Q: The target is the VOC domain of Pseudomonas putida 1,2-dihydroxynaphthalene dioxygenase: ELGYMGISVKDPDAWKSFAMNMLGLQVLDEGEKDRFYLRMDYWHHRIVVHHSAEDDLEYLGWRVAGKPEFEALGQKLIDAGYKIRVCDKVEAQERMVLGLMKTEDPGGNPTEIFWG

The starting antibody Fv, numbered sequentially along each chain, is: VH: QVQLVQSGAEVKKPGSSVKVSCKASGGTLSSIAFHWVRQAPGQGLEWMGIIHLTGGITYYNQRFKGRVTITADESTSTAYMELSSLRSEDTAVYYCARALEKDYVPTGLAVWGQGTLVTVSS VL: DIVMTQTPLSLSVTPGQPASISCRSSQSVVDGNGVNFLHWYLQKPGQSPQLLIYEASNRASGVPDRFSGSGSGTDFTLKISRVEAEDVGVYYCMQDRELPFTFGQGTKLEIK

The predicted pose of the binder on its target:
């Protein structure tokens, strides 16, 4: 299931205004340097907005049910020949998840898998 | 700077097993994965497999599947490679290695252990 | 498995002269973003391999600028602009685009 996405934007204030006033999203700006969050439902966020020199799609985050499913999917990916990086606790906490894995899809696009 | 220090040389008889350790220290050890590579005398490099310290996710080169077991101890940042049913052809230097850290996928084997000579003879 | 083929397998070079080593892969090692998962290593006599070039063209830390890499997809080249005595050893290319990772056969560089 698609859980979140990361985008980068040149103008964070314009994006906050657009997200709130045009799209009706909740903006979560918790004082973090160079990022804020867009919330659409019960989850903390669905979109992570990063301040950057370029406007771009940075990554997609895919939710699995729990730790066993997370480990099984990681093993399935590596068995199929894909490289993975199992992230540490600090990186998982940055995404506000309990477990995080980074990889690339066949096209080289940044992809994240998480639980919790 | 991360360092990889391996266990010492071993002499083994055919049919036995060997377990080589590789301890990571220094630098940032988070999200580490250990690779194993061997080199028979006068021969090239042969990639054996990988273990991710967290989660224990492994891949074994099919040439060794069934005889190689790679494990890790997260509390000591140590990986182990065990090769069973040893033959004289398994005489080689066994290296552990670690890739360059990149955000999404690690690339290139940048850090190598000193190597562990395993000699299999009757 | 991706087969990596190096040529030549042996090279004898007069000090100060250039050297060139070719590496070909049986299938593409480039991703959709143009990143080449092709790396070069030097193993000096009696030592562990050391990373020279990563992702086809980037020098690893501490590697002299006389070493350069080029190529994309399936055809890659390592060049040494002026060979020095300390460059003696065996050079390997390696792909890590997909598992299992594979090395070329090695190219032994000697000084004339």
């Amino acid at each position: 299931e698609l859980g979140y996405m990361g985008i980068s934007v040149k103008d964070p204030d314009a994006w906050k205004s657009f997200a709130m006033n045009m799209l009706g999203l909740q903006v979560l700006d918790e004082g973090e340097k160079d990022r804020f969050y867009l919330r659409m439902d019960y989850w903390h966020h669905r979109i992570v907005v990063h301040h950057s020199a370029e406007d771009d799609l940075e990554y997609l985050g895919w939710r699995v049910a729990g730790k066993p499913e997370f480990e099984a999917l990681g093993q399935k990916l590596i068995d199929a020949g894909y490289k993975i990086r199992v992230c540490d606790k600090v990186e998982a906490q940055e995404r506000m998840v309990l477990g995080l894995m980074k990889t690339e899809d066949p096209g080289g696009n940044p992809t994240e898998i998480f639980w919790g | 700077q991360v360092q990889l220090v391996q266990s010492g040389a071993e002499v083994k008889k055919p049919g036995s097993s060997v377990k080589v350790s590789c301890k990571a220290s220094g630098g940032t050890l988070s999200s580490i994965a250990f690779h194993w590579v061997r080199q028979a005398p006068g021969q090239g490099l042969e990639w054996m497999g990988i273990i991710h310290l967290t989660g224990g996710i492994t891949y074994y080169n099919q040439r060794f599947k069934g005889r190689v077991t790679i494990t890790a101890d997260e509390s000591t940042s140590t990986a182990y490679m065990e090769l069973s049913s040893l033959r004289s052809e398994d005489t080689a230097v066994y290296y552990c290695a670690r890739a360059l850290e990149k955000d999404y996928v690690p690339t290139g084997l940048a850090v190598w252990g000193q190597g562990t000579l395993v000699t299999v003879s009757s | 498995d991706i087969v990596m083929t190096q040529t030549p397998l042996s090279l004898s070079v007069t000090p100060g002269q250039p050297a060139s080593i070719s590496c070909r892969s049986s299938q593409s090692v480039v991703d959709g973003n143009g990143v080449n998962f092709l790396h070069w290593y030097l193993q000096k006599p009696g030592q562990s391999p050391q990373l020279l070039i990563y992702e086809a063209s980037n020098r690893a830390s501490g590697v002299p600028d006389r070493f350069s890499g080029s190529g994309s997809g399936t055809d890659f080249t390592l060049k040494i602009s002026r060979v020095e005595a300390e460059d003696v050893g065996v050079y390997y290319c390696m792909q890590d685009r997909e598992l299992p990772f594979t090395f070329g056969q090695g190219t032994k560089l000697e000084i004339k």

Where do they meet?

A: VH CDR2 lies against the target helix bearing Q75 and I78 and the strand bearing I84 and V86. VH CDR3 spans target K83, R85 and the strands around K102 and E112, while VL reaches target G81, K83 and G108. All structures and binding effects here are computed, not measured in a laboratory.

Q: Is the variant with VH T58S, VH Y104E and VL D31Y a better binder than the start?

A: No, it is predicted to be poorer. Its placement is uncertain, but VH Y104E puts an acid where tyrosine hydrogen-bonds to target E112, so repulsion may contribute.

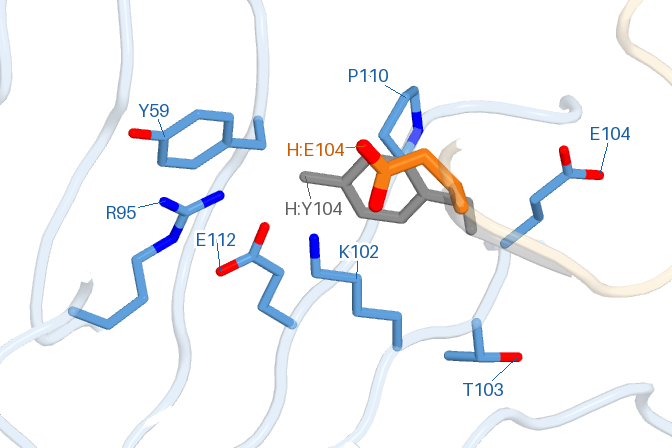
VH Y104E near target K102, P110 and E112, with the old side chain gray, the new orange and target residues blue. In every panel, a dashed line is a polar contact in that particular model; some don't hold up in repeat predictions, and the text doesn't count them.

Q: Should VH T54I go into affinity maturation?

A: Yes, it slightly boosts predicted binding and becomes the current lead. Threonine touches target V86; the larger, nonpolar isoleucine also reaches target D88, probably covering the surface better.

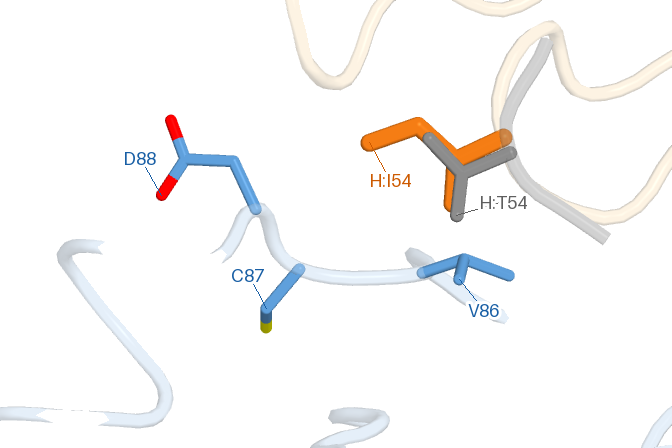
VH T54I beside target V86, C87 and D88.

Q: Are VH H52I, I54Y and Y104W together beneficial, detrimental or neutral?

A: Detrimental, in the prediction. Isoleucine cannot reproduce the hydrogen bond from VH H52 to the target I84 backbone, and the larger rings may crowd, but no reliable structure separates these possibilities.

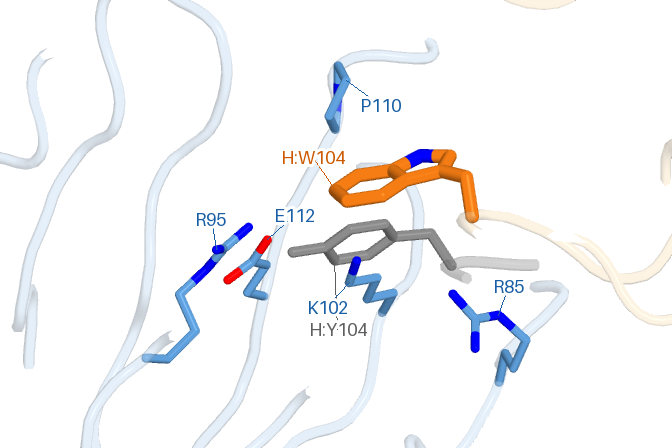
VH Y104W with target R85, K102 and E112.

Q: Will the target be bound less tightly after VH Y59N, VH Y104Q and VL G32E?

A: Yes, looser binding is expected. The new contacts are unclear, though the small asparagine may forfeit the packing of VH Y59 against target I78 and D79.

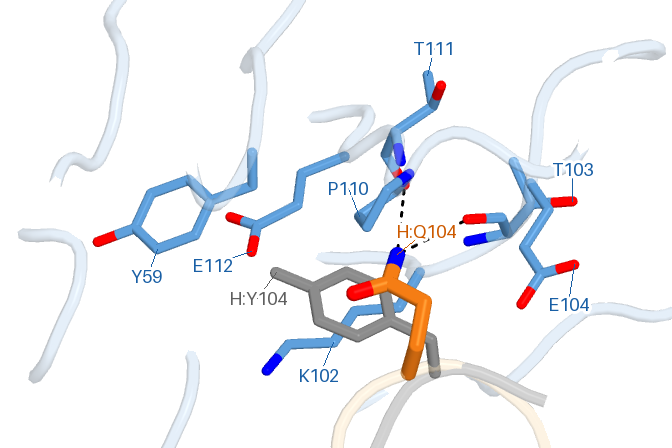
VH Y104Q near target K102, P110 and E112.

Q: Should I worry about VH I54T, VH Y104W and VL G32S?

A: Yes, binding is predicted to worsen. This undoes the helpful isoleucine and enlarges the ring beside target P110. Without a dependable pose, each mutation's share is unknown.

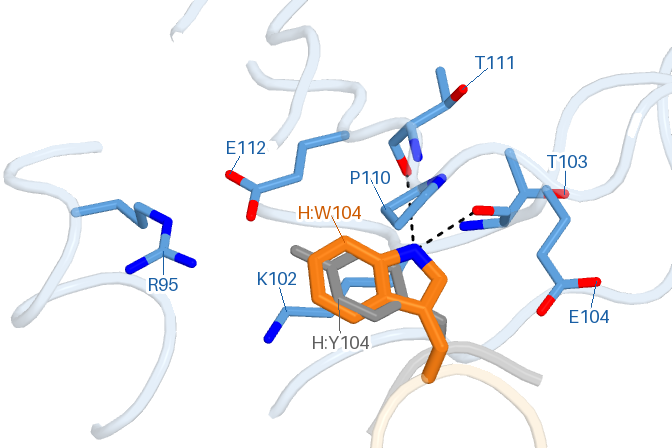
VH Y104W near target K102, P110 and E112.

Q: Does VH V105I make the association less stable?

A: No, modelled stability is about the same, so valine stays. Both residues rest against target K83, T103 and E104; the extra carbon finds no new partner.

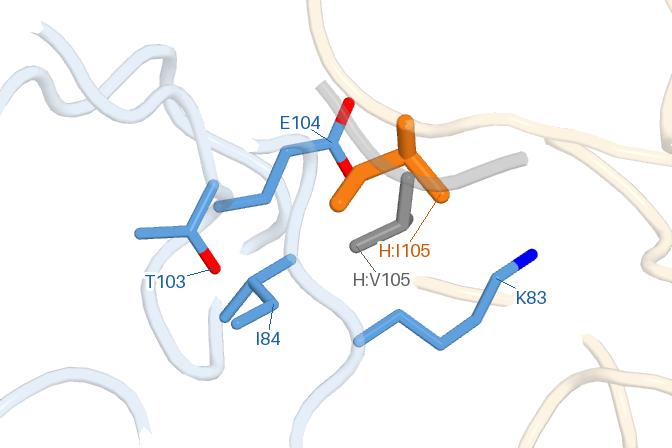
VH V105I beside target K83, T103 and E104.

Q: Does VL F37D make a better binder than the current lead?

A: No, they are predicted to be on par, and phenylalanine stays. Aspartate turns a glancing contact with target K83 into a salt bridge, and VL N33 gains a hydrogen bond to target E104. Hydrogen bonds from VH S31, VH H52 and VL D96 disappear, perhaps cancelling the gain.

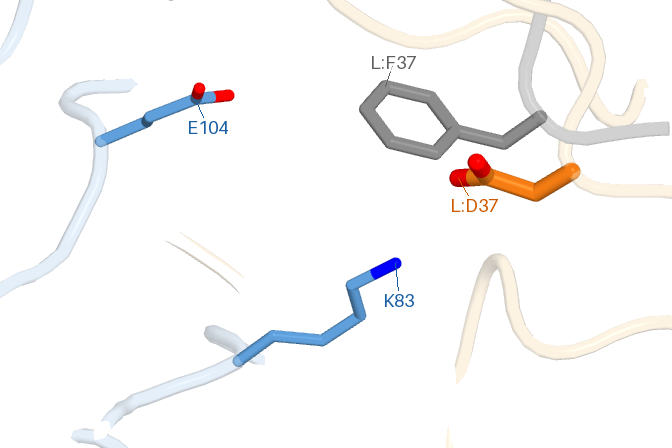
VL F37D beside target K83 and E104.

Q: Should VH I50L, T58Y and Y104Q go into affinity maturation?

A: They are optional: predicted binding is about unchanged, and they are not kept. VH L50 still only grazes target I78, while VH Y58 adds packing against target Q75. Glutamine gives up target E112 but hydrogen-bonds to the target backbone at T103 and T111, plausibly an even exchange.

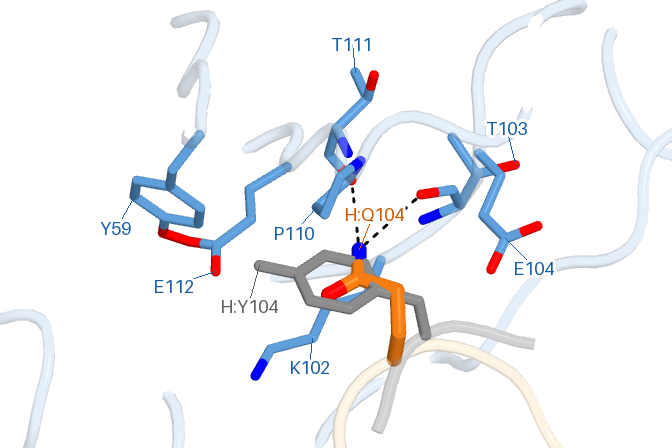
VH Y104Q near target T103, T111 and E112.

Q: Which label fits VH I57K with Y104F: beneficial, detrimental or neutral?

A: Strongly detrimental, as computed. No clear pose emerges. VH I57 nestles against target G74, Q75, I78 and I84, a largely nonpolar patch that probably disfavors a charge. Phenylalanine also lacks tyrosine's hydrogen-bonding hydroxyl.

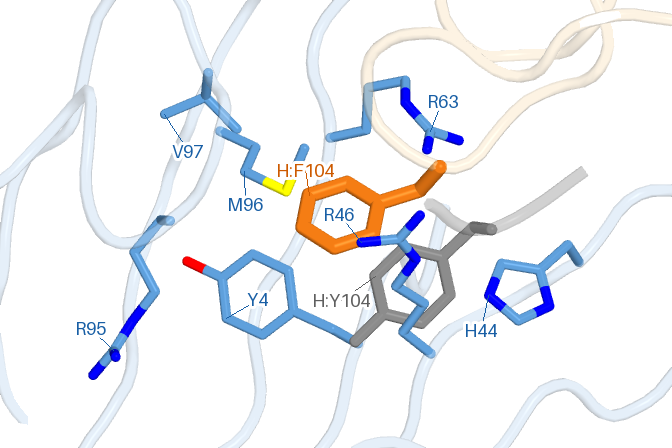
VH Y104F with target H44, R46 and M96.

Q: Is the target held less tightly after VH Y104N alone?

A: No, about equally tightly in the prediction, and tyrosine stays. Asparagine loses target E112 but keeps P110 and hydrogen-bonds to target E104 and the T103 backbone. Polar contacts can apparently substitute for the ring.

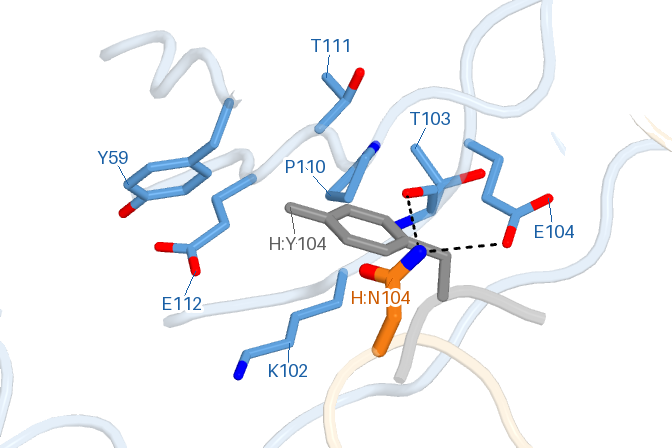
VH Y104N near target T103, E104 and P110.

Q: Could VH S31K, I57T and Y104F harm binding?

A: Yes, it is predicted to worsen greatly. The arrangement is unresolved, but lysine brings positive charge where serine hydrogen-bonds to target R85, and threonine offers less nonpolar surface to target I78 and I84.

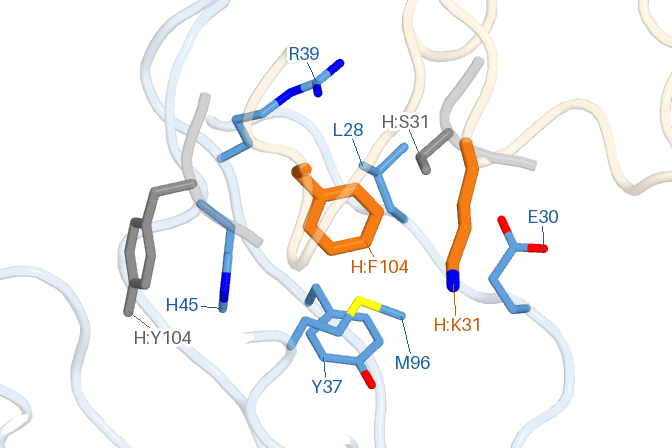
VH Y104F and S31K with target E30, Y37 and R39.

Q: Do VH I57M and V105E destabilize the association?

A: Yes, it is modelled as less stable, with no trustworthy pose. Methionine may fit the target I78 patch poorly, or glutamate may repel target E104, which valine touches.

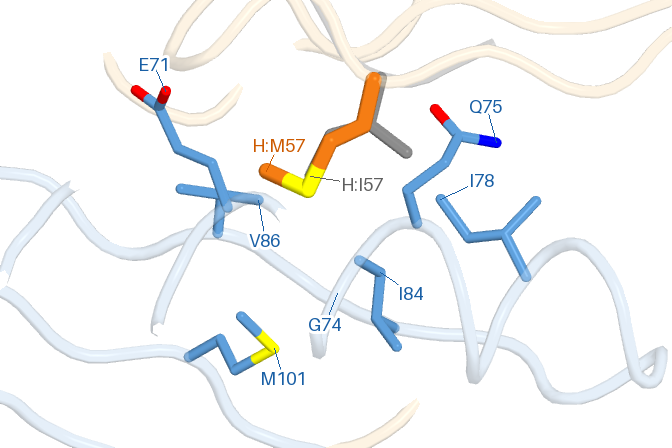
VH I57M near target Q75, I78 and I84.

Q: Does the variant with VH T58S, VH K102E and VL D96Q bind better than the current lead?

A: No, its predicted binding is far poorer. Both original VH residues bond through their backbones, whereas VL D96 forms a salt bridge with target K83. Losing that charge is a plausible cause, though the new geometry is uncertain.

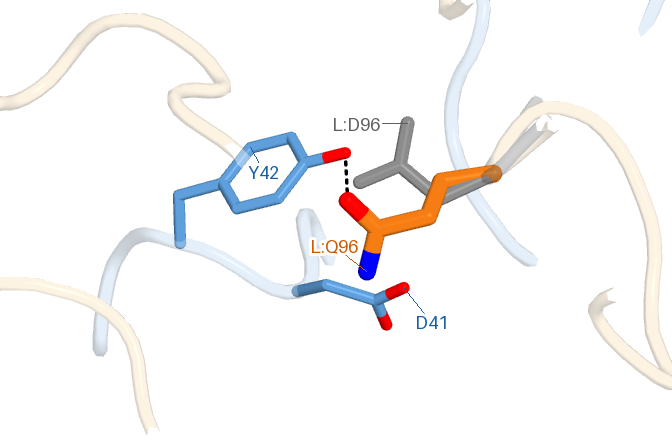
VL D96Q with target D41 and Y42.

Q: Do VH S31E and VL D96G belong in affinity maturation?

A: No, they undermine predicted binding. Glycine cannot form the bridge to target K83, and glutamate replaces a compact hydrogen-bond partner of target R85. With the pose unsettled, either could matter.

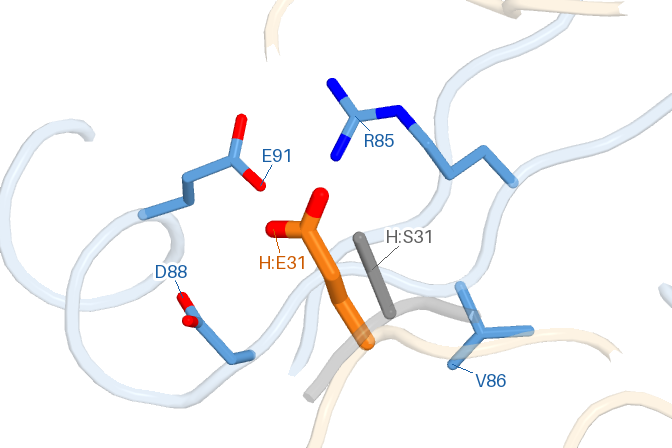
VH S31E near target R85, D88 and E91.

Q: How would you label VH H52L with VL E98A?

A: Strongly detrimental, by prediction, and without a firm placement. VH H52 bonds to the target I84 backbone and touches V86, while VL E98 only brushes target G81, making histidine the likelier loss.

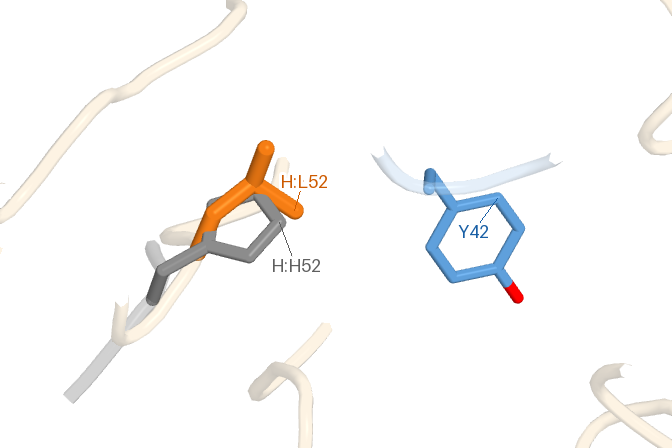
VH H52L with target Y42.

Q: Will VH H52L alone loosen binding?

A: Yes, weaker binding is predicted, which isolates a role for histidine. Leucine's contacts are unclear, but it lacks both the flat ring and the ability to hydrogen-bond to target I84 through its side chain.

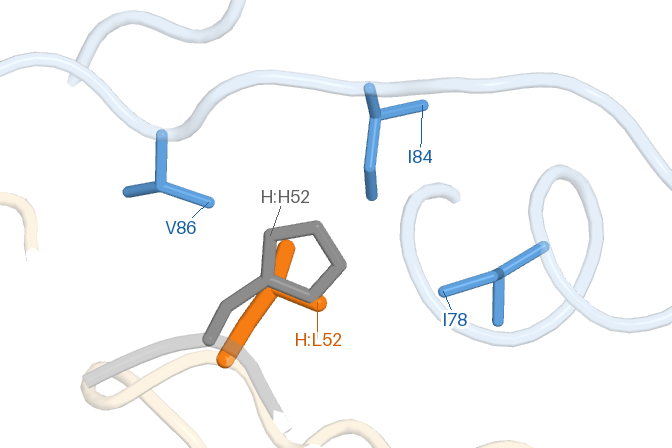
VH H52L near target I78, I84 and V86.

Q: Should I worry about VH L29S, VL L99Y and VL F101Y?

A: No, predicted binding improves greatly, and this becomes the current lead. VH L29 has no stable target contact, whereas serine hydrogen-bonds to target D88 as VH S30 lets go. VL Y99 keeps target I78 but loses G81, and VL Y101 has less contact with target K83. These exchanges do not explain so large a gain, and no single mutation earns the credit.

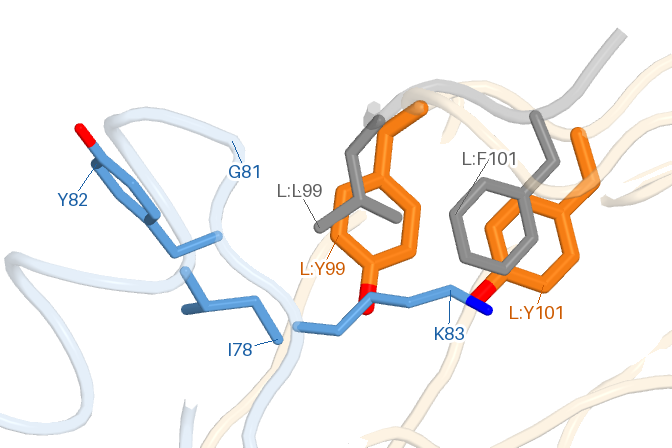
VL L99Y and F101Y near target I78, G81 and K83.

Q: Do VH S31F, I54T and I57T make the association less stable?

A: Yes, far less stable as modelled, with no convincing pose. Phenylalanine cannot make serine's hydrogen bonds to target R85 and V86, and the threonines probably thin the packing around target V86 and I78.

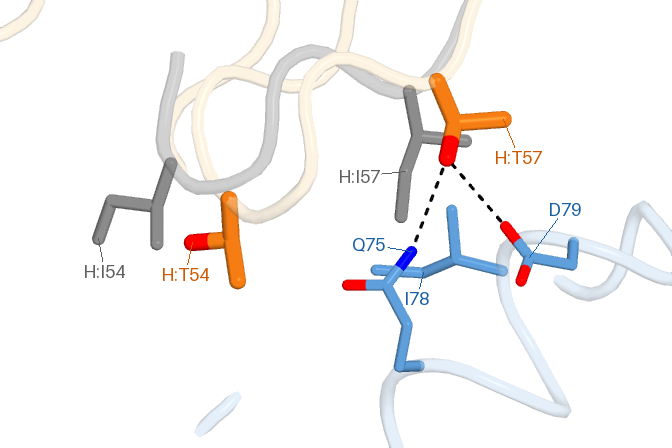
VH I57T and I54T with target Q75, I78 and D79.

Q: Is the variant with VH L100I and VL G32A a better binder?

A: Yes, slightly better in the prediction, so it becomes the current lead. Alanine's methyl settles against target G107, which glycine only skims, and VH Y104 gains contact with target T103. Neither residue at VH 100 steadily touches the target, though an indirect effect is possible.

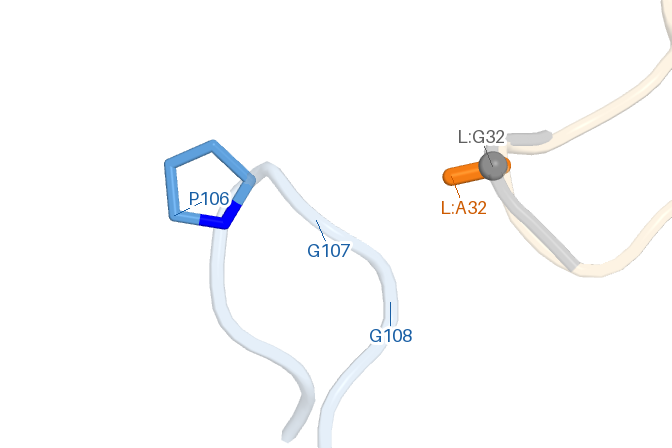
VL G32A beside target P106, G107 and G108.

Q: Which design is best overall?

A: The one carrying VH L29S, T54I and L100I with VL G32A, L99Y and F101Y: VH: QVQLVQSGAEVKKPGSSVKVSCKASGGTSSSIAFHWVRQAPGQGLEWMGIIHLIGGITYYNQRFKGRVTITADESTSTAYMELSSLRSEDTAVYYCARAIEKDYVPTGLAVWGQGTLVTVSS VL: DIVMTQTPLSLSVTPGQPASISCRSSQSVVDANGVNFLHWYLQKPGQSPQLLIYEASNRASGVPDRFSGSGSGTDFTLKISRVEAEDVGVYYCMQDREYPYTFGQGTKLEIK

It is predicted to bind far better than the start, with moderate confidence in its interface.

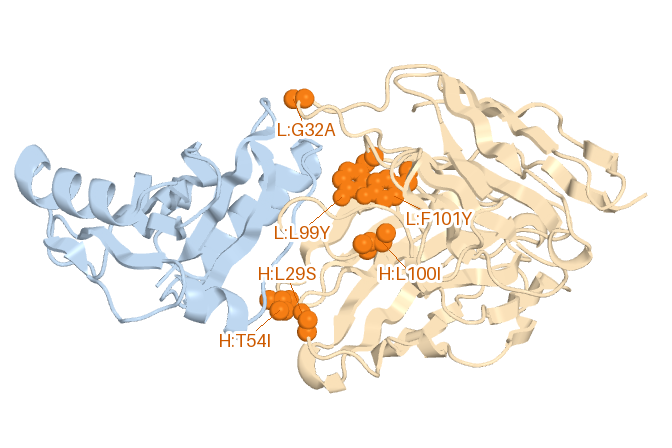
The final complex, with the target pale blue, the binder pale orange and side chains differing from the start as orange spheres.

Q: What does this target want from a binder?

A: The predictions favor histidine at VH 52 against the target I84 backbone, with nonpolar or aromatic packing from VH I54, I57 and Y59 and VL Y99 across target V86, I84 and I78. They favor small polar residues at VH 29 and 31 near target D88 and R85, and acids at VL 96 and VH 103 facing target K83, R85 and K102. VH 104 accepts tyrosine or asparagine, both hydrogen-bonding; VH 105 accepts valine or isoleucine; and alanine appears to suit VL 32.

They disfavor leucine at VH 52. Replacing VH I57, enlarging VH S31 or removing the charge of VL D96 also looks risky, although that evidence comes only from combined mutations.